# A nanobody interface on a bacterial matrixin-family metalloprotease

## The starting design

The target was a matrixin-family metalloprotease from Bacteroidota, possibly a single domain of it, and the binder was a 125-residue nanobody. All structures and binding effects here are a model's estimates, not measurements.

Target: MPPEYLTFLQQSVHRFYGYPCVVKPAVPLTPNLLAASQTRYEASKILLKYNSPQNLLLITTQDIAHRKSAAVPEYGIFGLGYRPGTTCVVSTFRLQRHVSRAKMLERLEKVALHEIGHNLGLPHCTHDKHCMMQAAQGTIKQVDLEKVWFCEGCRAKLE

Starting nanobody: DVQLVESGGGLVNPGGSLRLSCAASGRTLSTYDTGWFRQAPGKEREFVVAIMWDGVTVDAVSLEGRFTISRDNAKNTVYLQINSLRPEDTAVYYCASLDWEGLGRGPFPGDQDYWGQGTLVTVSS

Here is the predicted structure of the unmutated complex.
């Protein structure tokens, strides 16, 4: 993981939520955390393995997936978090393709702040397409439409 | 309705073993992820071990080696085998059926996790 991504996220989380963040040593992704295809990691397994009573944002450069349904047992995602909870995971793998570093960091910020929003209890937003709590529906296009911002309705649920 | 009923708790001596059971109704455990969690007095609930829908197991980092999960699909029941019991294993043990469908940046899960009421394990000191 490039150190600048970690520094950027520390600053983003502090600026947006007011939380101080400490970078902790890397933890392994063992083979039993792989999804069924054995080509990418199951996000729910990562969250279970590294579940923490302290707030923890996990970040990886590896691709992650989630079970969407019995018919779609493996679906690529940007991040996953408990709602409510203390642990979430985000991946740069699907954020970095064919874009500048600046663009990738914009995406990373939005995805990370979104999953922390789930940890704080926020559901997906259904009112404002620019709110970071919108469901991406598996597309980076939605992430790129969002602002680093919660709509009034979502902010009210935090206060 | 989904119901999970834990059993098998009790008083045990240090170094002993115990098998906990979690019987489920209203949900087929083999199509969901099932986990064991515990809460010692005055502490936060912590993850112990899970068996995923595909049969793969995931252990908590801090507890690896003494806790074994298994699933009997015919009985719709999950088991926790605890070996080499220590006084610090004293806790209420909870079974949970986890529904991750729709997490991430997609729809939030429509159904929620279901929890049993717990079974007390006491390890004498």
């Amino acid at each position: 993981m490039p150190p600048e991504y970690l520094t950027f996220l520390q600053q983003s989380v502090h600026r947006f939520y007011g939380y101080p963040c400490v970078v902790k040593p890397a933890v392994p992704l063992t083979p039993n955390l792989l999804a069924a295809s054995q080509t990418r990691y199951e996000a729910s397994k990562i969250l279970l393995k590294y579940n923490s009573p302290q707030n923890l944002l996990l970040i990886t450069t590896q691709d992650i997936a989630h079970r969407k349904s019995a018919a779609v047992p493996e679906y690529g995602i940007f991040g996953l978090g408990y709602r409510p909870g203390t642990t979430c995971v985000v991946s740069t793998f699907r954020l970095q393709r064919h874009v500048s570093r600046a663009k990738m960091l914009e995406r990373l910020e939005k995805v990370a702040l979104h999953e922390i929003g789930h940890n704080l209890g926020l559901p997906h937003c259904t009112h404002d397409k620019h709110c970071m709590m919108q469901a991406a529906q598996g597309t980076i296009k939605q992430v790129d439409l969002e602002k680093v911002w919660f709509c009034e309705g979502c902010r009210a649920k935090l206060e | 309705d989904v119901q999970l009923v834990e059993s098998g708790g009790g008083l045990v001596n240090p170094g002993g073993s115990l098998r906990l059971s979690c019987a489920a109704s209203g949900r087929t455990l083999s199509t969901y992820d099932t986990g064991w969690f515990r809460q010692a007095p005055g502490k936060e609930r912590e993850f112990v071990v899970a068996i995923m829908w595909d049969g793969v197991t995931v252990d908590a980092v801090s507890l690896e080696g003494r806790f074994t999960i298994s699933r009997d699909n015919a009985k719709n029941t999950v088991y926790l085998q605890i070996n080499s019991l220590r006084p610090e294993d004293t806790a209420v043990y909870y079974c949970a059926s986890l529904d991750w469908e729709g997490l991430g940046r997609g729809p939030f899960p429509g159904d929620q996790d279901y929890w049993g009421q717990g079974t007390l394990v006491t390890v004498s000191s």

Residues are numbered sequentially along each chain, not by an antibody scheme. The nanobody's CDR2 lay against a helical face of the target, with Val58 packed among target Leu33, Lys45, Leu48 and Lys49, and Asp54 forming a salt bridge to Lys45. In CDR3, Trp100 rested against target Ser44, Leu47, Leu48, His66, Leu80 and Tyr82, while Arg105 reached target His114 and Glu146. CDR1 hydrogen-bonded to target Arg67. Each step mutated the running best and was compared with it.

## The CDR3 loop

Step 1, L103T+G104A+G106L, was predicted to diminish binding. The replaced residues had only grazed the target, around Leu80 and His124, and the variant could not be placed reliably. Replacing two glycines may have restricted the loop, but the contacts offered no clear explanation.

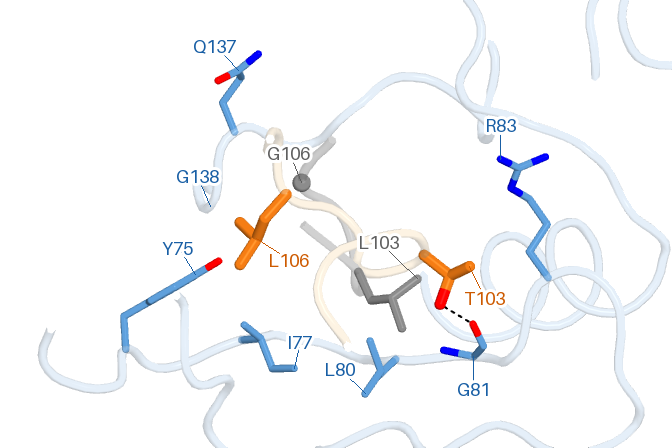
L103T and G106L near target Leu80, Gly81 and Arg83, with old side chains gray, new ones orange and target residues blue. In every panel, a dashed line is a polar contact in that particular model; the description keeps to bonds found in a majority of the models.

With G102A+G104I+F108L in step 2, computed binding went up, and the mutations were kept. Ile104 packed against target Leu80, which the glycine had merely brushed. Ala102 made no steady contact, and Leu108 gave up the phenylalanine's packing on target Arg83 and His118. The pose shifted: binder Arg105 gained a backbone hydrogen bond to Arg83, while Trp100 lost its bond to His66 and some packing. The new hydrophobic contact plausibly helped, though no mutation was tested alone.

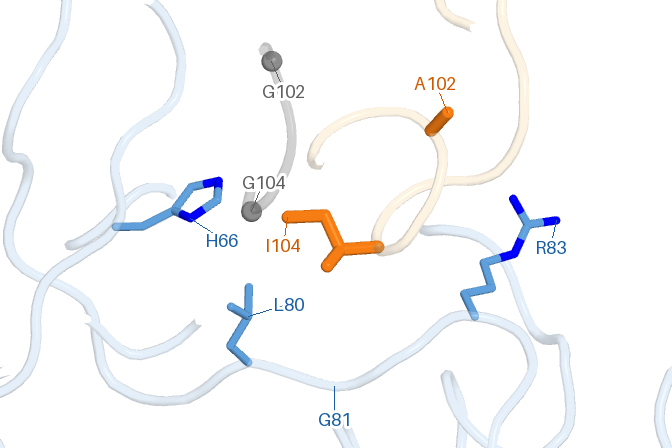
G104I and G102A near target His66, Leu80 and Arg83, with the old binder overlaid on the new pose.

## CDR2 and CDR3 across the helical face and Arg83

Step 3 introduced W53V+V58T+L103R, and computed binding fell sharply. Binder Trp53 had packed on target Arg67, Val58 on the helical face, and Leu103 now shared a backbone hydrogen bond with target Arg83. No dependable pose emerged. A polar group in Val58's packing site and a positive charge near Arg83 were both possible liabilities.

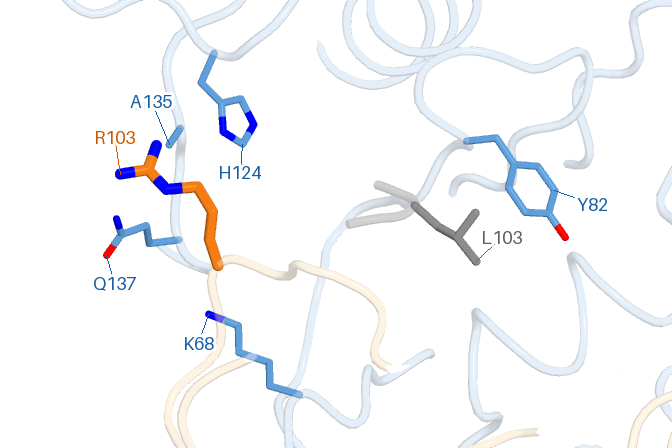
L103R overlaid on the earlier pose, with target Lys68, Tyr82 and His124.

M52V+I104T, in step 4, was predicted to diminish binding greatly. Binder Met52 had rested on target Lys45 and Leu48, and Ile104 on Leu80. The variant's placement was uncertain, but both replacements were smaller and probably offered less nonpolar surface.

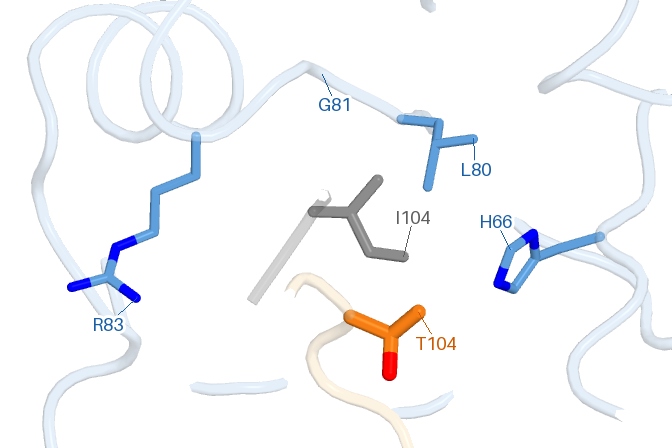
I104T overlaid on the earlier pose, near target His66, Leu80 and Arg83.

Computed binding went down with D59K+R105Y in step 5. Binder Asp59 had held target Lys49 through a backbone hydrogen bond and a salt bridge, so a lysine there would face a like charge. Arg105 had bonded to target Arg83, but without a reliable pose the tyrosine's effect was unclear.

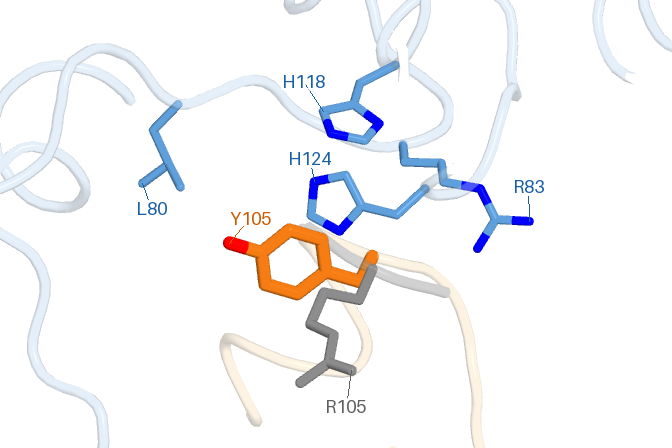
R105Y with target Leu80, Arg83, His118 and His124.

In step 6, D54A+V56A+L103R brought a large drop in computed binding. The alanines removed the carboxylate paired with target Lys45 and trimmed the side chain resting on target Asn32, while arginine again replaced Leu103. The model settled on no clear arrangement, and the causes could not be separated.

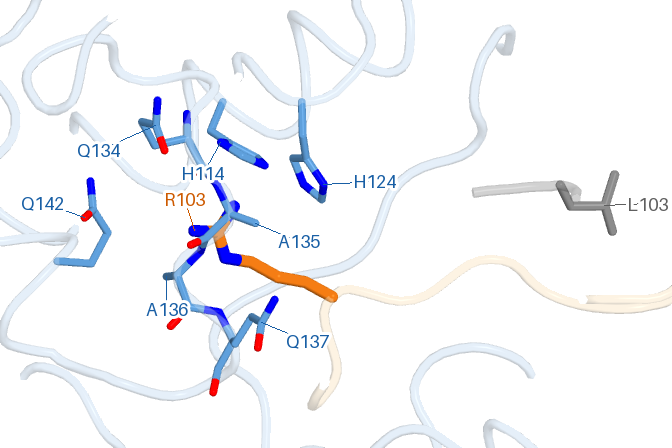
L103R overlaid on the earlier pose, with target His114, His124 and Gln137.

Step 7, V58T+L98F+G106E, was also predicted to diminish binding severely, leaving the pose unresolved. Binder Leu98 and Gly106 had only skimmed target Leu48 and Arg83, respectively, whereas Val58 was well packed. Threonine matches valine in shape but swaps a methyl for a hydroxyl, which may suit that largely nonpolar site poorly.

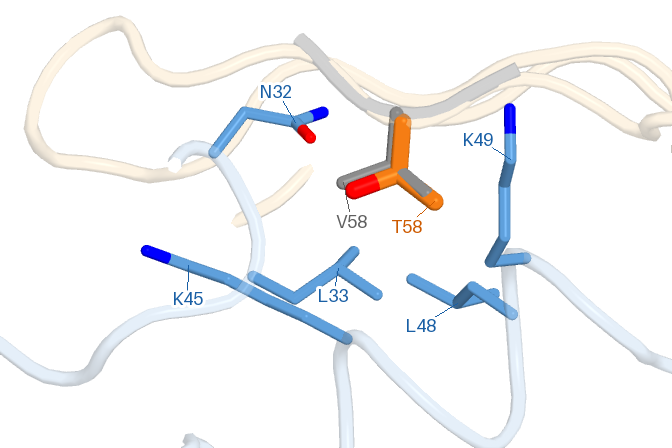
V58T overlaid on the earlier pose, among target Leu33, Lys45, Leu48 and Lys49.

## The three loops around Lys45, Arg67 and Leu80

For T31S+L103D+I104Y in step 8, computed binding declined. Binder Thr31 had been only marginally in contact with target Arg67, so the larger changes lay in CDR3. Tyrosine may have been too bulky for Ile104's place on target Leu80, although no trustworthy pose was available to show it.

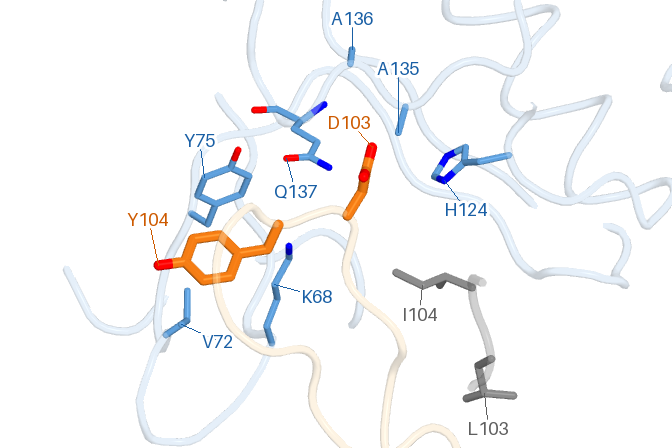
I104Y and L103D overlaid on the earlier pose, with target Lys68, Tyr75 and His124.

Step 9 tested E101I+L103F, which was predicted to diminish binding substantially. Binder Glu101 had lain against target Lys68, and isoleucine removed a negative charge from that basic neighbourhood. Leu103's bond to target Arg83 used only backbone atoms, so it did not explain any cost of phenylalanine. The variant's position remained uncertain.

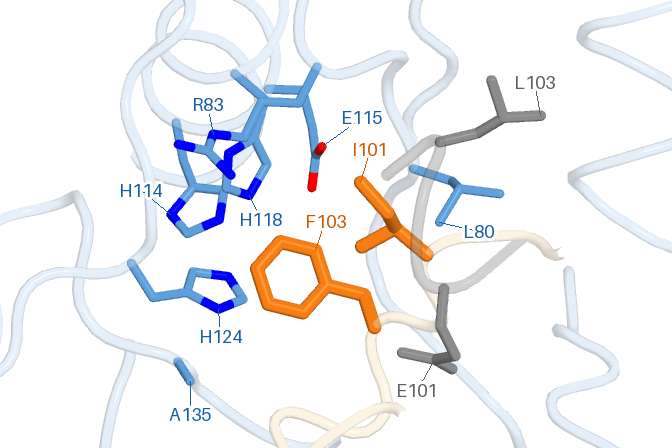
L103F and E101I overlaid on the earlier pose, with target Leu80, Arg83 and His118.

Computed binding dropped steeply with L103K+I104Y+R105Q in step 10. These mutations changed the whole stretch that met target Leu80 and Arg83, and no convincing pose remained. Side chains can influence how a loop presents its backbone, so even backbone bonds may have been disturbed.

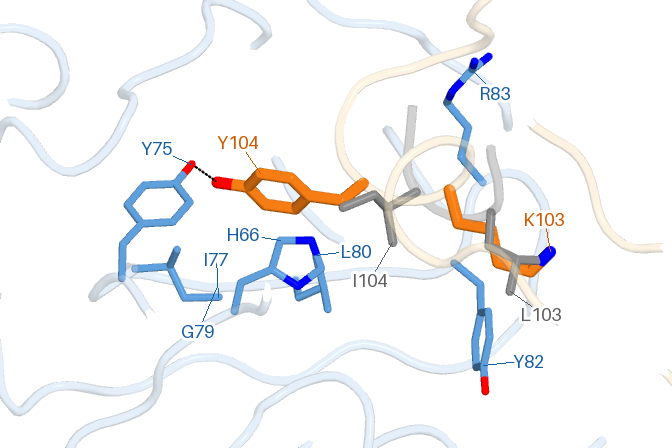
I104Y and L103K near target Leu80, Tyr82 and Arg83.

D54T+V58S+E101D followed in step 11, and computed binding went down heavily. Threonine could not reproduce Asp54's salt bridge to target Lys45, serine was smaller and more polar than Val58, and aspartate shortened the side chain facing target Lys68. Any of these could have contributed, as the complex was not confidently modelled.

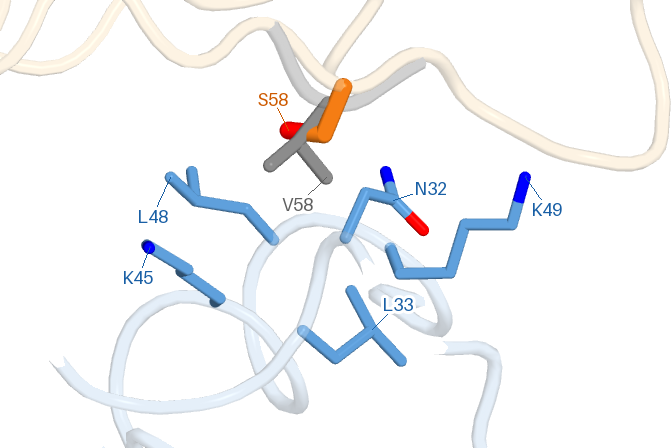
V58S overlaid on the earlier pose, among target Leu33, Lys45, Leu48 and Lys49.

Step 12, T31D+V56T, was predicted to boost binding and became the running best. Binder Asp31 made a backbone hydrogen bond to target Arg67, which Thr31 had scarcely reached. Thr56 exchanged the valine's packing on target Asn32 for a hydrogen bond to Lys45. Both changes placed oxygen-bearing side chains near basic residues, a likely advantage, though their shares were unknown.

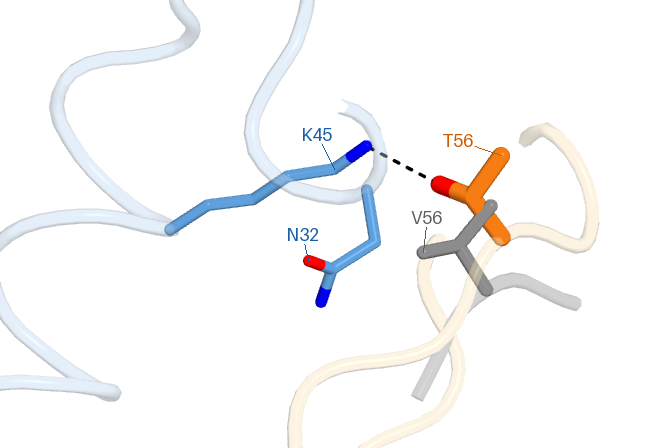
V56T beside target Asn32 and Lys45.

## The surface around Leu48 and Lys49

In step 13, M52I+W100P+L103T lowered computed binding considerably and gave no credible pose. Binder Trp100 had covered target Ser44, Leu48, His66 and Tyr82, and proline would both remove that ring and constrain the backbone. The other mutations put β-branched residues where Met52 had packed on target Lys45 and Leu48, and Leu103 on Tyr82.

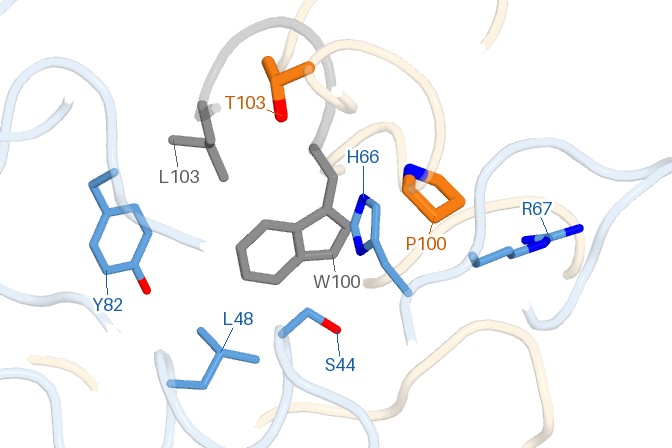
L103T and W100P overlaid on the earlier pose, near target Ser44, Leu48, His66 and Tyr82.

W53D+D59Y+W100A, in step 14, was predicted to diminish binding markedly. Binder Asp53 formed a salt bridge with target Arg67 in place of the tryptophan's packing, but Tyr59 lost both bonds to target Lys49, and Ala100 made only glancing contacts. The pose moved, adding a bridge from binder Asp54 to target Lys45 and breaking backbone bonds to Arg67 and Arg83. The new charge pairs apparently could not offset the losses.

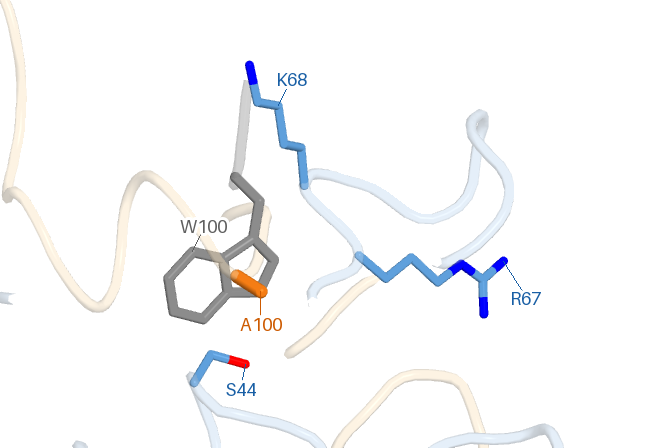
W100A near target Ser44, Arg67 and Lys68, with the old binder overlaid on the new pose.

With D59H+G106S in step 15, computed binding went down. Binder His59 kept only a faint contact with target Lys49, and Ser106 brushed target His124 instead of Arg83. In the shifted pose, binder Arg105 returned to target Met132 and Glu146, and both it and Leu103 lost their bonds to Arg83. Either released attachment could account for the decline.

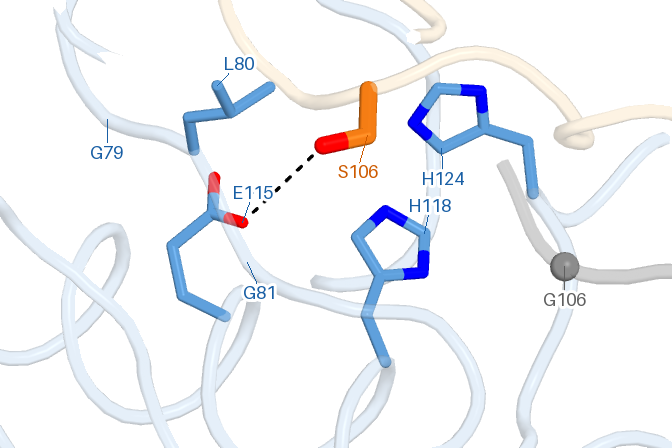
G106S near target Leu80, His118 and His124, with the old binder overlaid on the new pose.

Step 16, A50K+T56I, caused a large fall in computed binding, with no well-defined pose. Isoleucine lacked the hydroxyl with which Thr56 could bond to target Lys45. Binder Ala50 had sat just within reach of target Leu48, where a long, charged lysine was probably hard to accommodate.

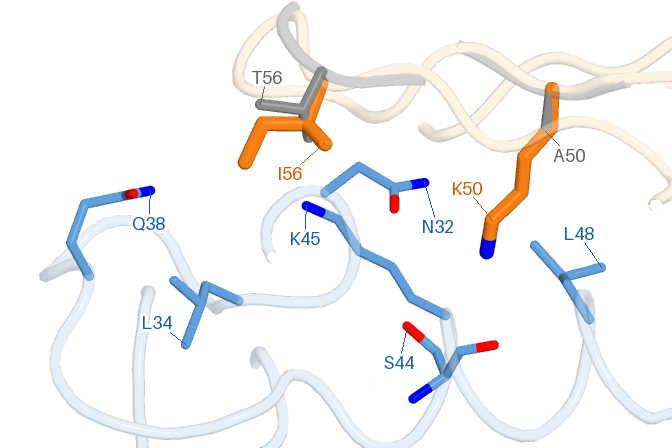
A50K and T56I overlaid on the earlier pose, near target Asn32, Lys45 and Leu48.

Step 17 combined W100F+R105K+P107F, which was predicted to boost binding strongly and was carried forward. Binder Phe100 retained only the packing on target Leu48. Lys105 kept the backbone bond to target Arg83 and added packing on Leu80, while Phe107, replacing a proline that had grazed Arg83, made no lasting contact.

As the pose shifted, binder Asp33 and Asp54 formed salt bridges with target Arg67 and Lys45, respectively, and Glu101 hydrogen-bonded to target His66. Binder Asp31 lost its bond, and Met52 and Trp53 lost some packing. Ile104 now met target Ser44, Leu47 and Tyr82 as well as Leu80, suggesting that the smaller ring had made room for it. No single mutation could be credited.

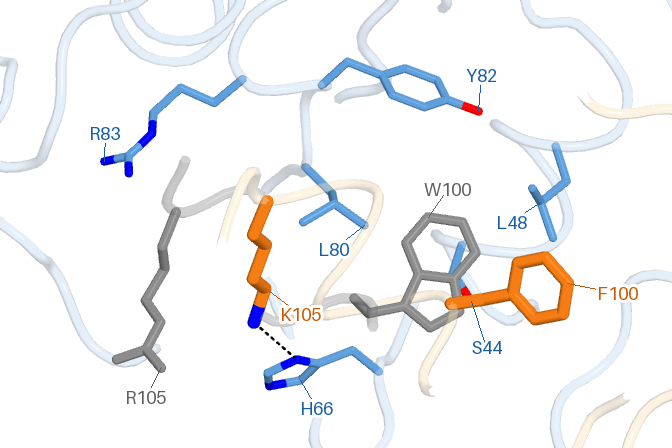
W100F and R105K with target Leu48, His66, Leu80 and Arg83.

Computed binding went down with D59S+I104M in step 18. Binder Met104 kept the isoleucine's backbone bond to target Arg83 and most of its packing, trading Leu80 for Leu48. Ser59 lost both bonds to target Lys49, and binder Asp33 lost its bridge to Arg67. The missing charge pairs seemed the likelier cause.

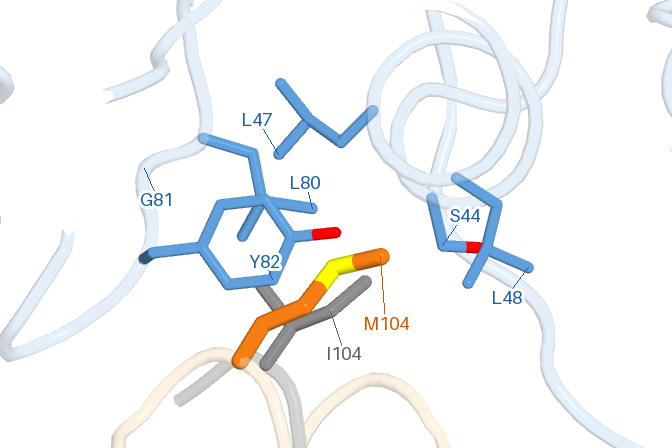
I104M among target Ser44, Leu47, Leu48, Leu80 and Tyr82.

## The whole interface

The best design came from step 17 and carried T31D+V56T+W100F+G102A+G104I+R105K+P107F+F108L. Its interface was confidently modelled, and its computed binding was far above that of the start.

Final nanobody: DVQLVESGGGLVNPGGSLRLSCAASGRTLSDYDTGWFRQAPGKEREFVVAIMWDGTTVDAVSLEGRFTISRDNAKNTVYLQINSLRPEDTAVYYCASLDFEALIKGFLPGDQDYWGQGTLVTVSS

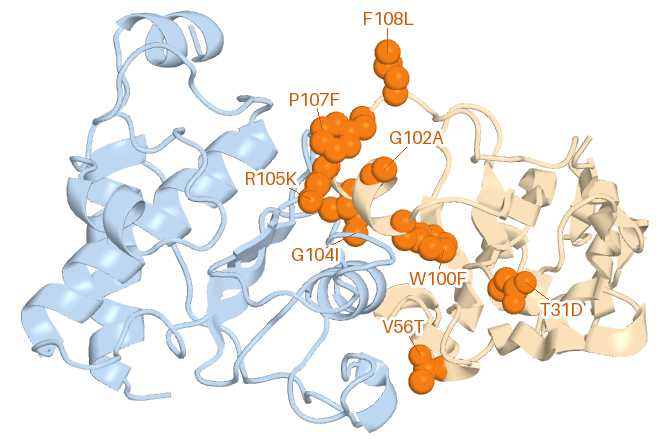
The final complex, with the target pale blue, the binder pale orange and side chains that differ from the start as orange spheres.

Because mutations were always combined, preferences at single positions remain inferences. The predictions favor a binder that meets the target's basic residues with acidic or polar partners: Asp59 for target Lys49, Asp54 and Thr56 for Lys45, and Asp33 for Arg67. They also favor nonpolar packing, with Val58 on the helical face, an aromatic ring at position 100 against target Leu48, and Ile104 among target Leu47, Leu80 and Tyr82. A long basic side chain at binder position 105 accompanied the favored pose, in which residues 104 to 106 made backbone hydrogen bonds to target Arg83.

The changes to avoid, on these predictions, are removing the charge at binder position 59, making position 58 polar, losing the ring at position 100 and displacing CDR3 from target Arg83. Every variant that replaced binder Leu103 also had lower computed binding, although its contacts did not fully explain why.